Side-chain changes in a minibinder against a MIP18 family-like protein

The target is a MIP18 family-like domain-containing protein, possibly just one domain of it. Its site consists mostly of proline-rich loops, with a little help from nearby helices.

Target sequence: MSVLDWFNKDPTKESESLSQESTVEAVQDELEELVVAALKTVYDPEIPVNIYDLGLIYGLEIDYSIGHVNVAMTLTAPGCPVAQTFPGEVEKRIMEAPGVNSAKVELVWEPPWTRDRMSESAMLTLGML

The starting binder has 85 residues and meets the site with two helices: SDEEFDRYMRALNELYEEYYEELLAAGASEAELEEAHRIRGRVILRMLTQYDRYAERGRAEEFYEEEREILRRELEELLERVRRR

Modelled complex:
Amino acid sequence: MSVLDWFNKDPTKESESLSQESTVEAVQDELEELVVAALKTVYDPEIPVNIYDLGLIYGLEIDYSIGHVNVAMTLTAPGCPVAQTFPGEVEKRIMEAPGVNSAKVELVWEPPWTRDRMSESAMLTLGML
Amino acid sequence: SDEEFDRYMRALNELYEEYYEELLAAGASEAELEEAHRIRGRVILRMLTQYDRYAERGRAEEFYEEEREILRRELEELLERVRRR
């Protein structure tokens, strides 16, 4: 029985509609948090910082109806030798997150990455603060 | 400044890309390409962690020129090894 089926069985549908919206947002927030946590486990091959805190993730969209994750990301340099294989590694890690059925990672090059995209924690790790 | 840092990083990346293409043309193995990537990585990491200190002392260009020369020399040495075999 799916979560949606559970909600459809109760005669208090108007009250459950409001509860359903709140529950859907909580489930979606949890999945997004799990996807972000997965991204934080993937490290840049040159800089000892995960790709999320390094600011390499330009876009993150989740199709919650099917559990599909779309990521737009970049690398610290165009022509990086890992460009052909790294998206697949990121996709694999995202799919390890509970609730993700598929993932697509697309490399984008505009705008070029700059160090001001790093999180405060990344800057502290590198001794920049 | 951040604009200066970004300009230096672009120049370093352009130099790396030129050598990367030459390594590919010379038939560099996957392991040799990974070595090139590590050479860049050490230079980029030093830029990220040390540039501001040198810039505060007015030595940013000197620091950058040293890192560029390290990058160039190490990549040239790698390319020559690949070509010799």
């Amino acid at each position: 029985m799916s979560v949606l089926d559970w909600f459809n069985k109760d005669p208090t549908k108007e009250s459950e509609s409001l509860s359903q919206e709140s529950t859907v947002e909580a489930v979606q927030d949890e999945l997004e948090e799990l996807v972000v946590a997965a991204l934080k486990t993937v490290y840049d091959p040159e800089i000892p910082v995960n790709i999320y805190d390094l600011g390499l993730i330009y876009g993150l969209e989740i199709d919650y109806s099917i559990g599909h994750v779309n990521v737009a990301m970049t690398l610290t340099a165009p022509g990086c030798p890992v460009a052909q294989t790294f998206p697949g590694e990121v996709e694999k890690r995202i799919m390890e997150a509970p609730g993700v059925n598929s993932a697509k990672v697309e490399l984008v090059w505009e705008p070029p990455w700059t160090r001001d995209r790093m999180s405060e924690s990344a800057m502290l790790t590198l001794g920049m603060l | 400044s951040d604009e200066e840092f970004d300009r230096y990083m672009r120049a370093l990346n352009e130099l790396y890309e030129e050598y990367y293409e030459e390594l590919l043309a010379a038939g560099a193995s996957e392991a040799e390409l990974e070595e090139a990537h590590r050479i860049r990585g050490r230079v980029i990491l030093r830029m990220l962690t040390q540039y501001d200190r040198y810039a505060e002392r007015g030595r940013a260009e000197e620091f950058y020129e040293e890192e560029r020369e390290i990058l160039r020399r190490e990549l040239e040495e790698l390319l020559e090894r690949v070509r010799r075999r």

All structures here are models, so every effect on binding is a prediction and not a measurement.

Trial 1 makes H37->Y in the binder's second helix, where histidine touches target P45, C80 and P81 and hydrogen-bonds to E46. Computed binding goes up, and the change is kept. Tyrosine loses that hydrogen bond but lies against target E46, C80 and P81, while binder Y16 gains a bond to the backbone of target G79. The larger ring may seat this loop better.

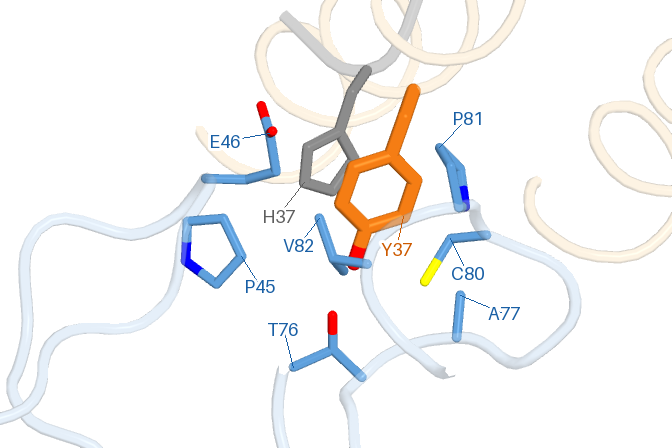
H37->Y near target E46, C80 and P81, with the old side chain gray, the new one orange and target residues blue. Only one of the repeated predictions is pictured each time, with dashes for its possible hydrogen bonds; the discussion ignores those that don't recur across predictions.

Trial 2 combines R40->Y and T49->L. The arginine hydrogen-bonds to target T76 and touches A77, and the threonine touches target L126. The pair is predicted to destabilize the complex greatly. The model cannot place this binder reliably, so contacts offer no explanation.

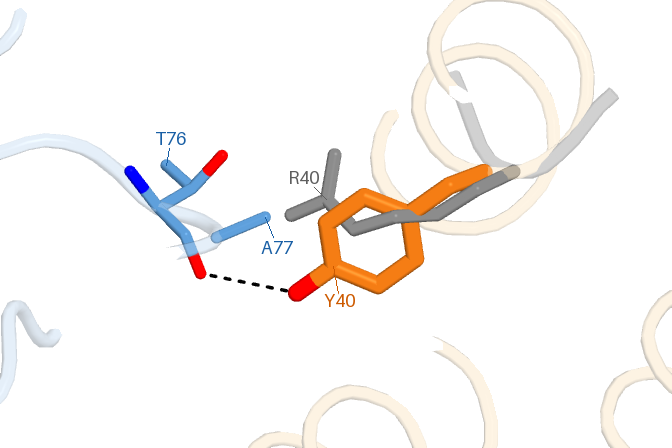
R40->Y with target T76 and A77.

Trial 3 tries F5->T in the first helix, where phenylalanine rests against target R115. Computed binding goes down. Threonine still reaches R115, but probably covers less of its long side chain than a ring does.

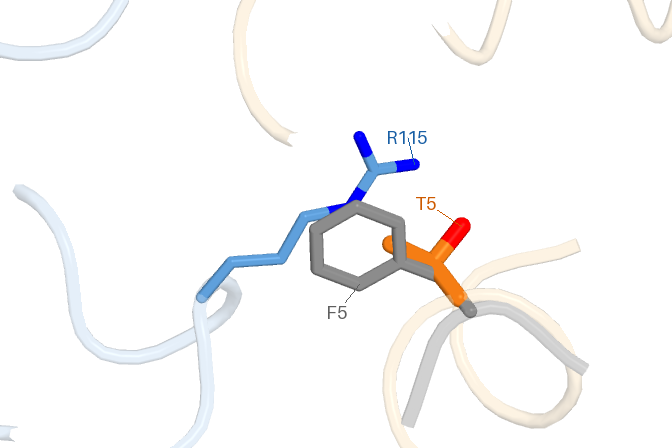
F5->T beside target R115.

Trial 4 makes R40->H and T49->W, again replacing the partners of target T76 and L126. The modelled interface deteriorates. Histidine loses the T76 hydrogen bonds and only grazes target A77, tryptophan lies on target G127, and binder L48 loses target I47. Either change could be responsible.

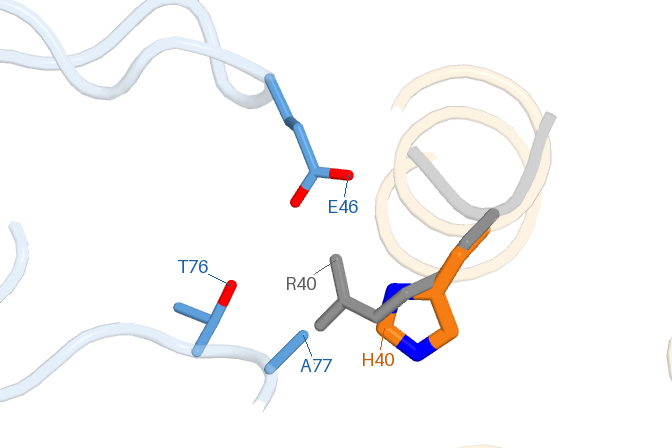
R40->H near target E46, T76 and A77.

Trial 5 pairs F5->M with L45->V, at residues touching target R115 and P48 respectively. Computed binding drops sharply. Methionine stays on R115, while valine meets target I47 instead of P48. Losing the ring and shortening the leucine may both cost packing.

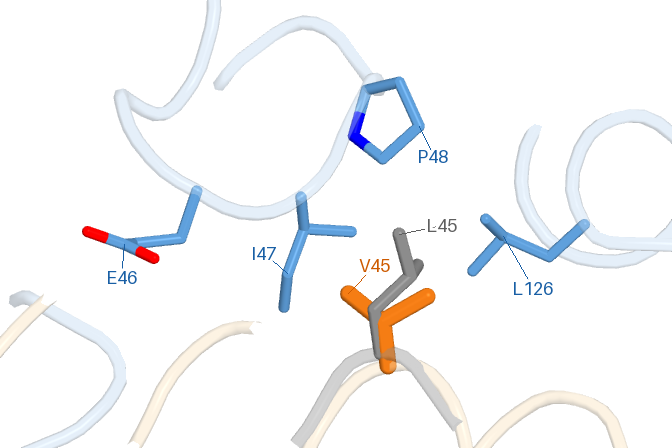
L45->V near target I47, P48 and L126.

Trial 6 makes E30->F and E34->R in the second helix. Binder E30 has no steady partner, and E34 touches target P81. The modelled interface improves, and both changes join Y37 in the best design so far. Phenylalanine now meets P81, while arginine only brushes target P45, P81 and V82. Covering proline with a ring and removing negative charge near an acidic target are both plausible reasons.

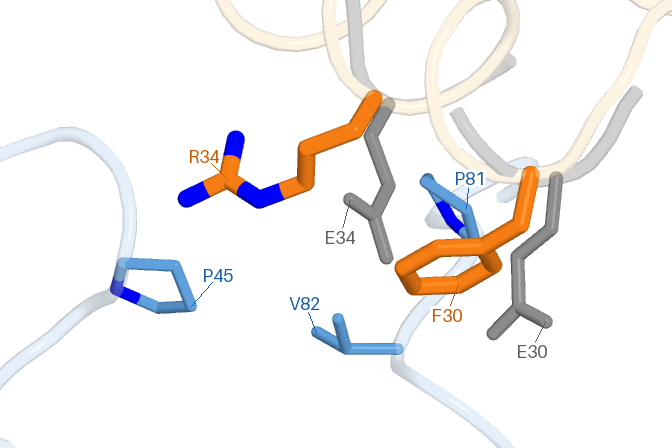
E30->F and E34->R near target P45, P81 and V82.

Trial 7 tries L45->K, replacing the leucine against target P48. This is predicted to destabilize the complex. Lysine keeps the contact, but its charged tip is probably a poor match for this nonpolar patch.

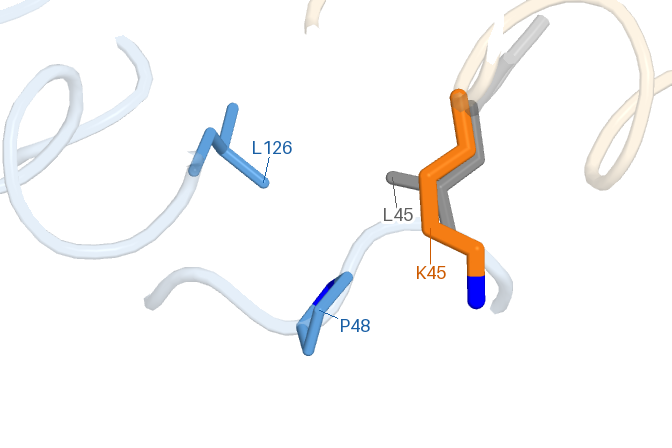
L45->K with target P48 and L126.

Trial 8 combines F5->Y, at the ring on target R115, with I44->L, where isoleucine hardly reaches target I47. The pair is predicted to stabilize the complex, and both changes are carried forward. Tyrosine keeps R115, leucine fits against target I47, T76 and W113, and binder L45 also gains I47. Leucine branches farther from the backbone and may fill this space better, though the tyrosine could contribute too.

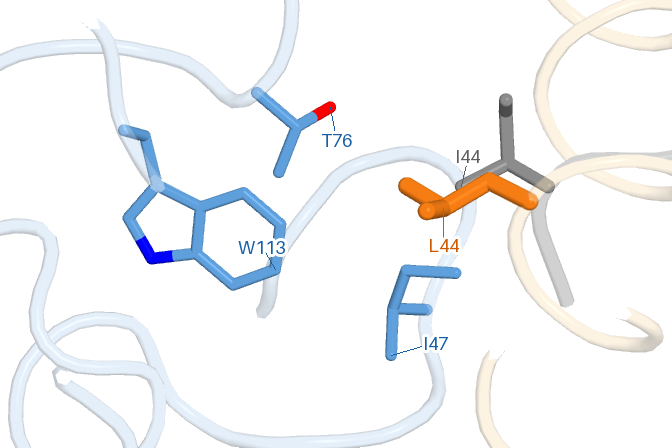
I44->L among target I47, T76 and W113.

Trial 9 makes L48->M and D52->E. The leucine sits among target I47, W113, R115, L126 and M128, and the aspartate forms a salt bridge with R115. The modelled interface deteriorates badly. Glutamate keeps the bridge, while methionine exchanges R115 and L126 for target M118. A flexible, unbranched chain may fit this pocket less snugly.

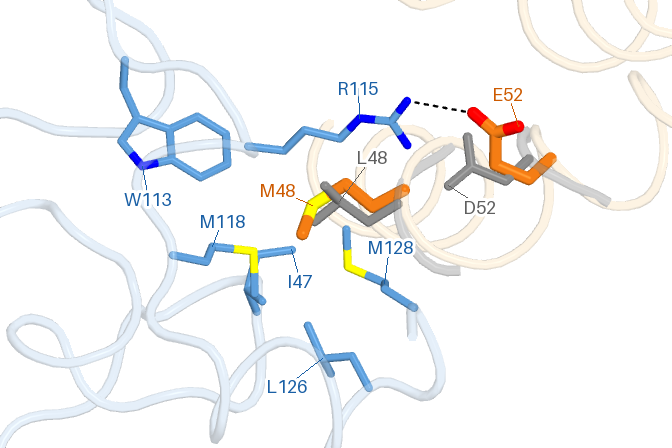
L48->M and D52->E near target I47, W113, R115 and L126.

Trial 10 tries R38->I, at an arginine lying against target E46. Computed binding falls. Isoleucine finds no lasting contact, and E46 switches its salt bridge from binder R34, where the best design so far now has it, to R40. Losing a positive neighbor of this glutamate is a likely cost.

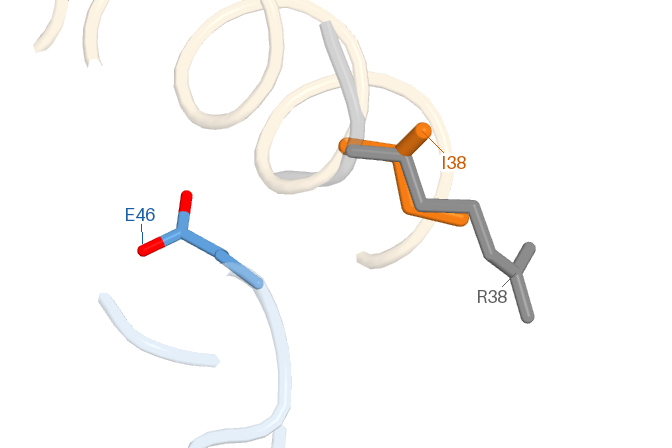
R38->I beside target E46.

Trial 11 makes Y37->W, where tyrosine now spans target P45, E46, G79, C80 and P81. Computed binding is about the same, so tyrosine stays. Tryptophan trades P45 for target A77, suggesting that there is room for a larger ring but little to gain.

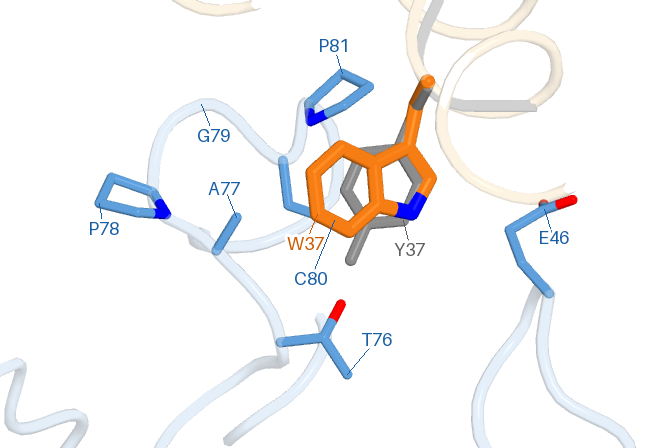
Y37->W with target E46 and the loop from T76 to P81.

Trial 12 pairs Y16->W with L48->Q. The tyrosine hydrogen-bonds to the backbone of target G79, and the leucine fills the pocket by target W113. Computed binding falls steeply, and no dependable bound arrangement emerges. Removing the hydroxyl and putting an amide in a greasy pocket could each hurt.

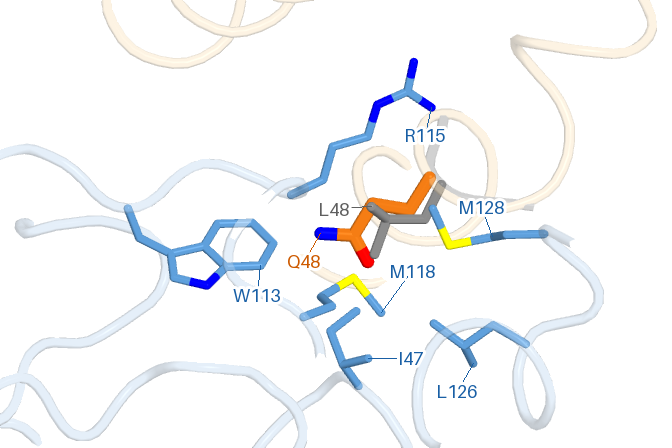
L48->Q laid onto the earlier design's pose, near target I47, W113, L126 and M128.

Trial 13 reverts one residue with R34->E. In the best design so far, this arginine bonds to the backbone of target P45, forms a salt bridge with E46 and touches P81. The reversal is predicted to destabilize the complex. Glutamate retains only P81 and may repel E46. Since binder F30 is still present, the arginine appears to matter in its own right.

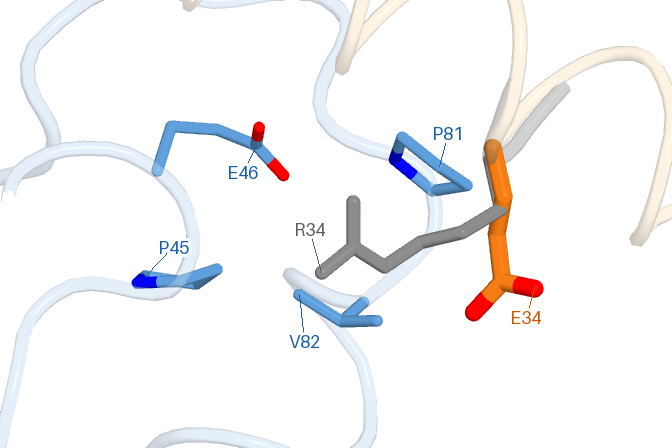
R34->E near target P45, E46 and P81.

Trial 14 makes E17->D, at a contact with target P78, and L48->F, in the pocket by target W113. The modelled interface deteriorates greatly. The shorter aspartate loses P78. Phenylalanine keeps target I47 and W113 and makes a backbone hydrogen bond to R115, but loses L126 and M128, while binder D2 loses its bridge to R115. The ring may be too bulky, although the two changes cannot be separated.

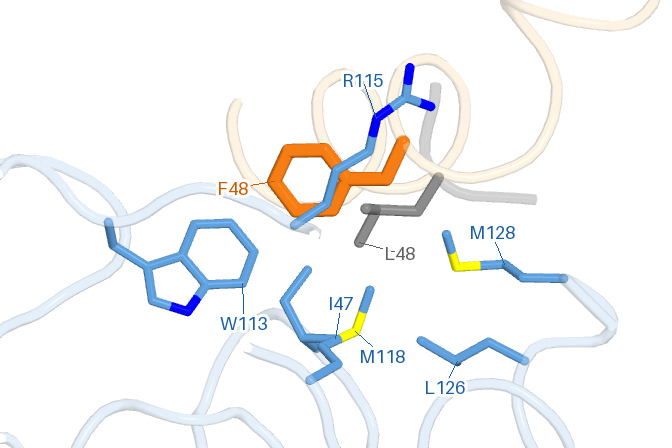
L48->F among target I47, W113, R115, L126 and M128.

Trial 15 tries D52->E alone, at the salt bridge with target R115. Computed binding is essentially unchanged, and aspartate stays. The bridge survives the extra length, which points to L48->M as the main cost in trial 9.

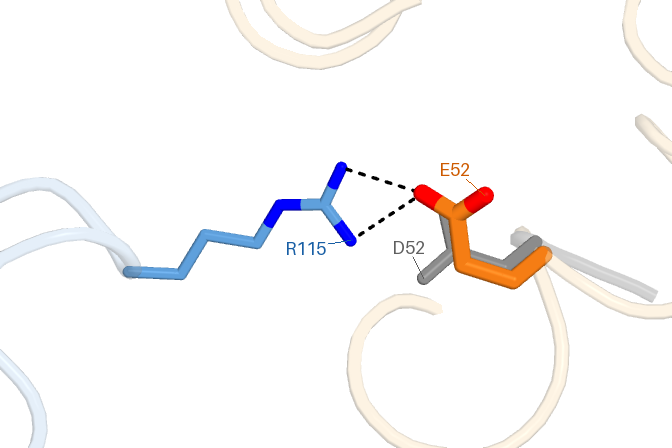
D52->E beside target R115.

Trial 16 makes R34->N, replacing the arginine that engages target P45, E46 and P81. Computed binding goes down. Asparagine touches only P81, so simply avoiding a negative charge seems insufficient. Arginine's reach and positive charge probably count.

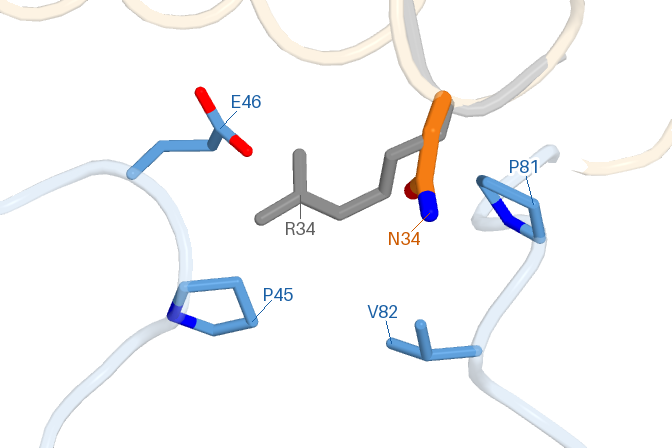
R34->N near target P45, E46 and P81.

Trial 17 combines R34->E, at that same arginine, with G41->R, where glycine lightly touches target E46 and I47. The pair is predicted to destabilize the complex severely. Glutamate again keeps only target P81. The new arginine bonds to the backbone of E46, while binder R40 gains a bridge to E46 and loses some contact with target T76. The drop exceeds that of R34->E alone, suggesting crowding at position 41.

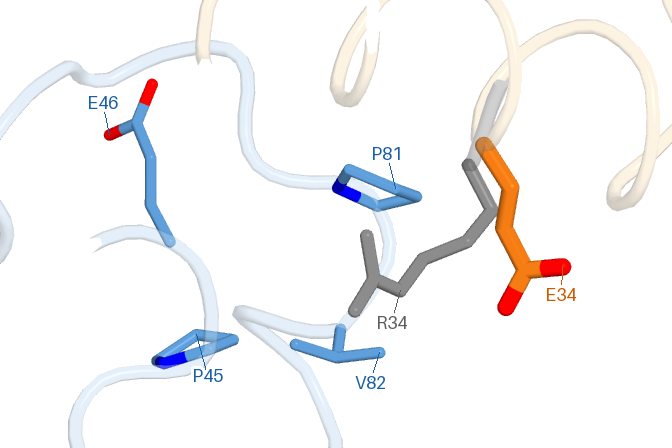
R34->E with target P45, E46, P81 and V82.

Trial 18 makes Y20->P and L44->F. The tyrosine covers target G79 and P81, and the leucine meets target I47, T76 and W113. Computed binding drops a long way. Proline loses both contacts and may distort the first helix. Phenylalanine keeps its partners but may displace binder L48, which loses I47 and W113.

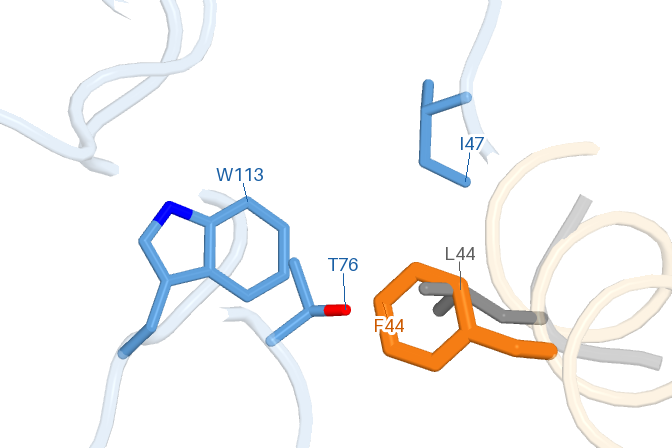
L44->F among target I47, T76 and W113.

Trial 19 tries R40->S, at the arginine that hydrogen-bonds to target T76 and touches A77. Computed binding holds roughly steady, and arginine stays. Serine only skims A77, while binder N13 gains target P78. Those hydrogen bonds appear dispensable, so their loss alone is unlikely to explain trials 2 and 4.

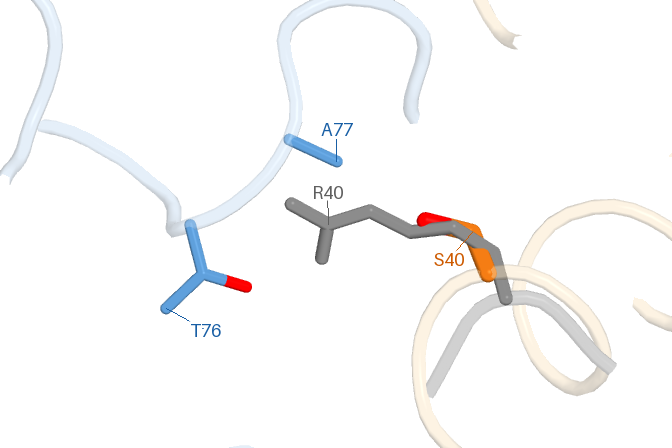
R40->S with target T76 and A77.

The best design overall comes from trial 8 and carries F5->Y, E30->F, E34->R, H37->Y and I44->L. Its computed binding is far better than the start's, and its interface is predicted with confidence.

Final sequence: SDEEYDRYMRALNELYEEYYEELLAAGASFAELREAYRIRGRVLLRMLTQYDRYAERGRAEEFYEEEREILRRELEELLERVRRR

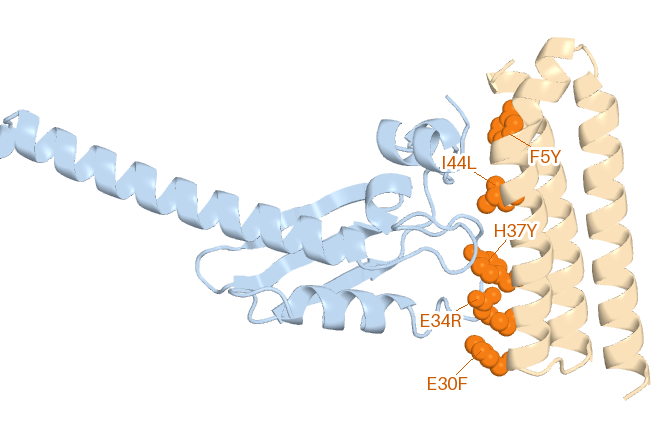
The final complex, with the target pale blue, the binder pale orange and side chains that differ from the start as orange spheres.

The predictions favor a binder with leucines at 44, 45 and 48 against the nonpolar surface around target I47, P48 and W113, with position 48 appearing especially sensitive to shape. They favor aromatic cover for the target loop around G79 and P81, supplied by tyrosine or tryptophan at 37 alongside binder Y16, Y20 and F30. Target E46 is best matched by arginines at 34 and 38, and target R115 by a ring at 5, with either acidic residue serving at 52.

The models argue against lysine at 45, threonine at 5 and removing either arginine beside target E46. With less certainty, because these changes came in pairs, they also disfavor bulk at 41 or 44, proline in the first helix, and a ring at 40 combined with a larger residue at 49.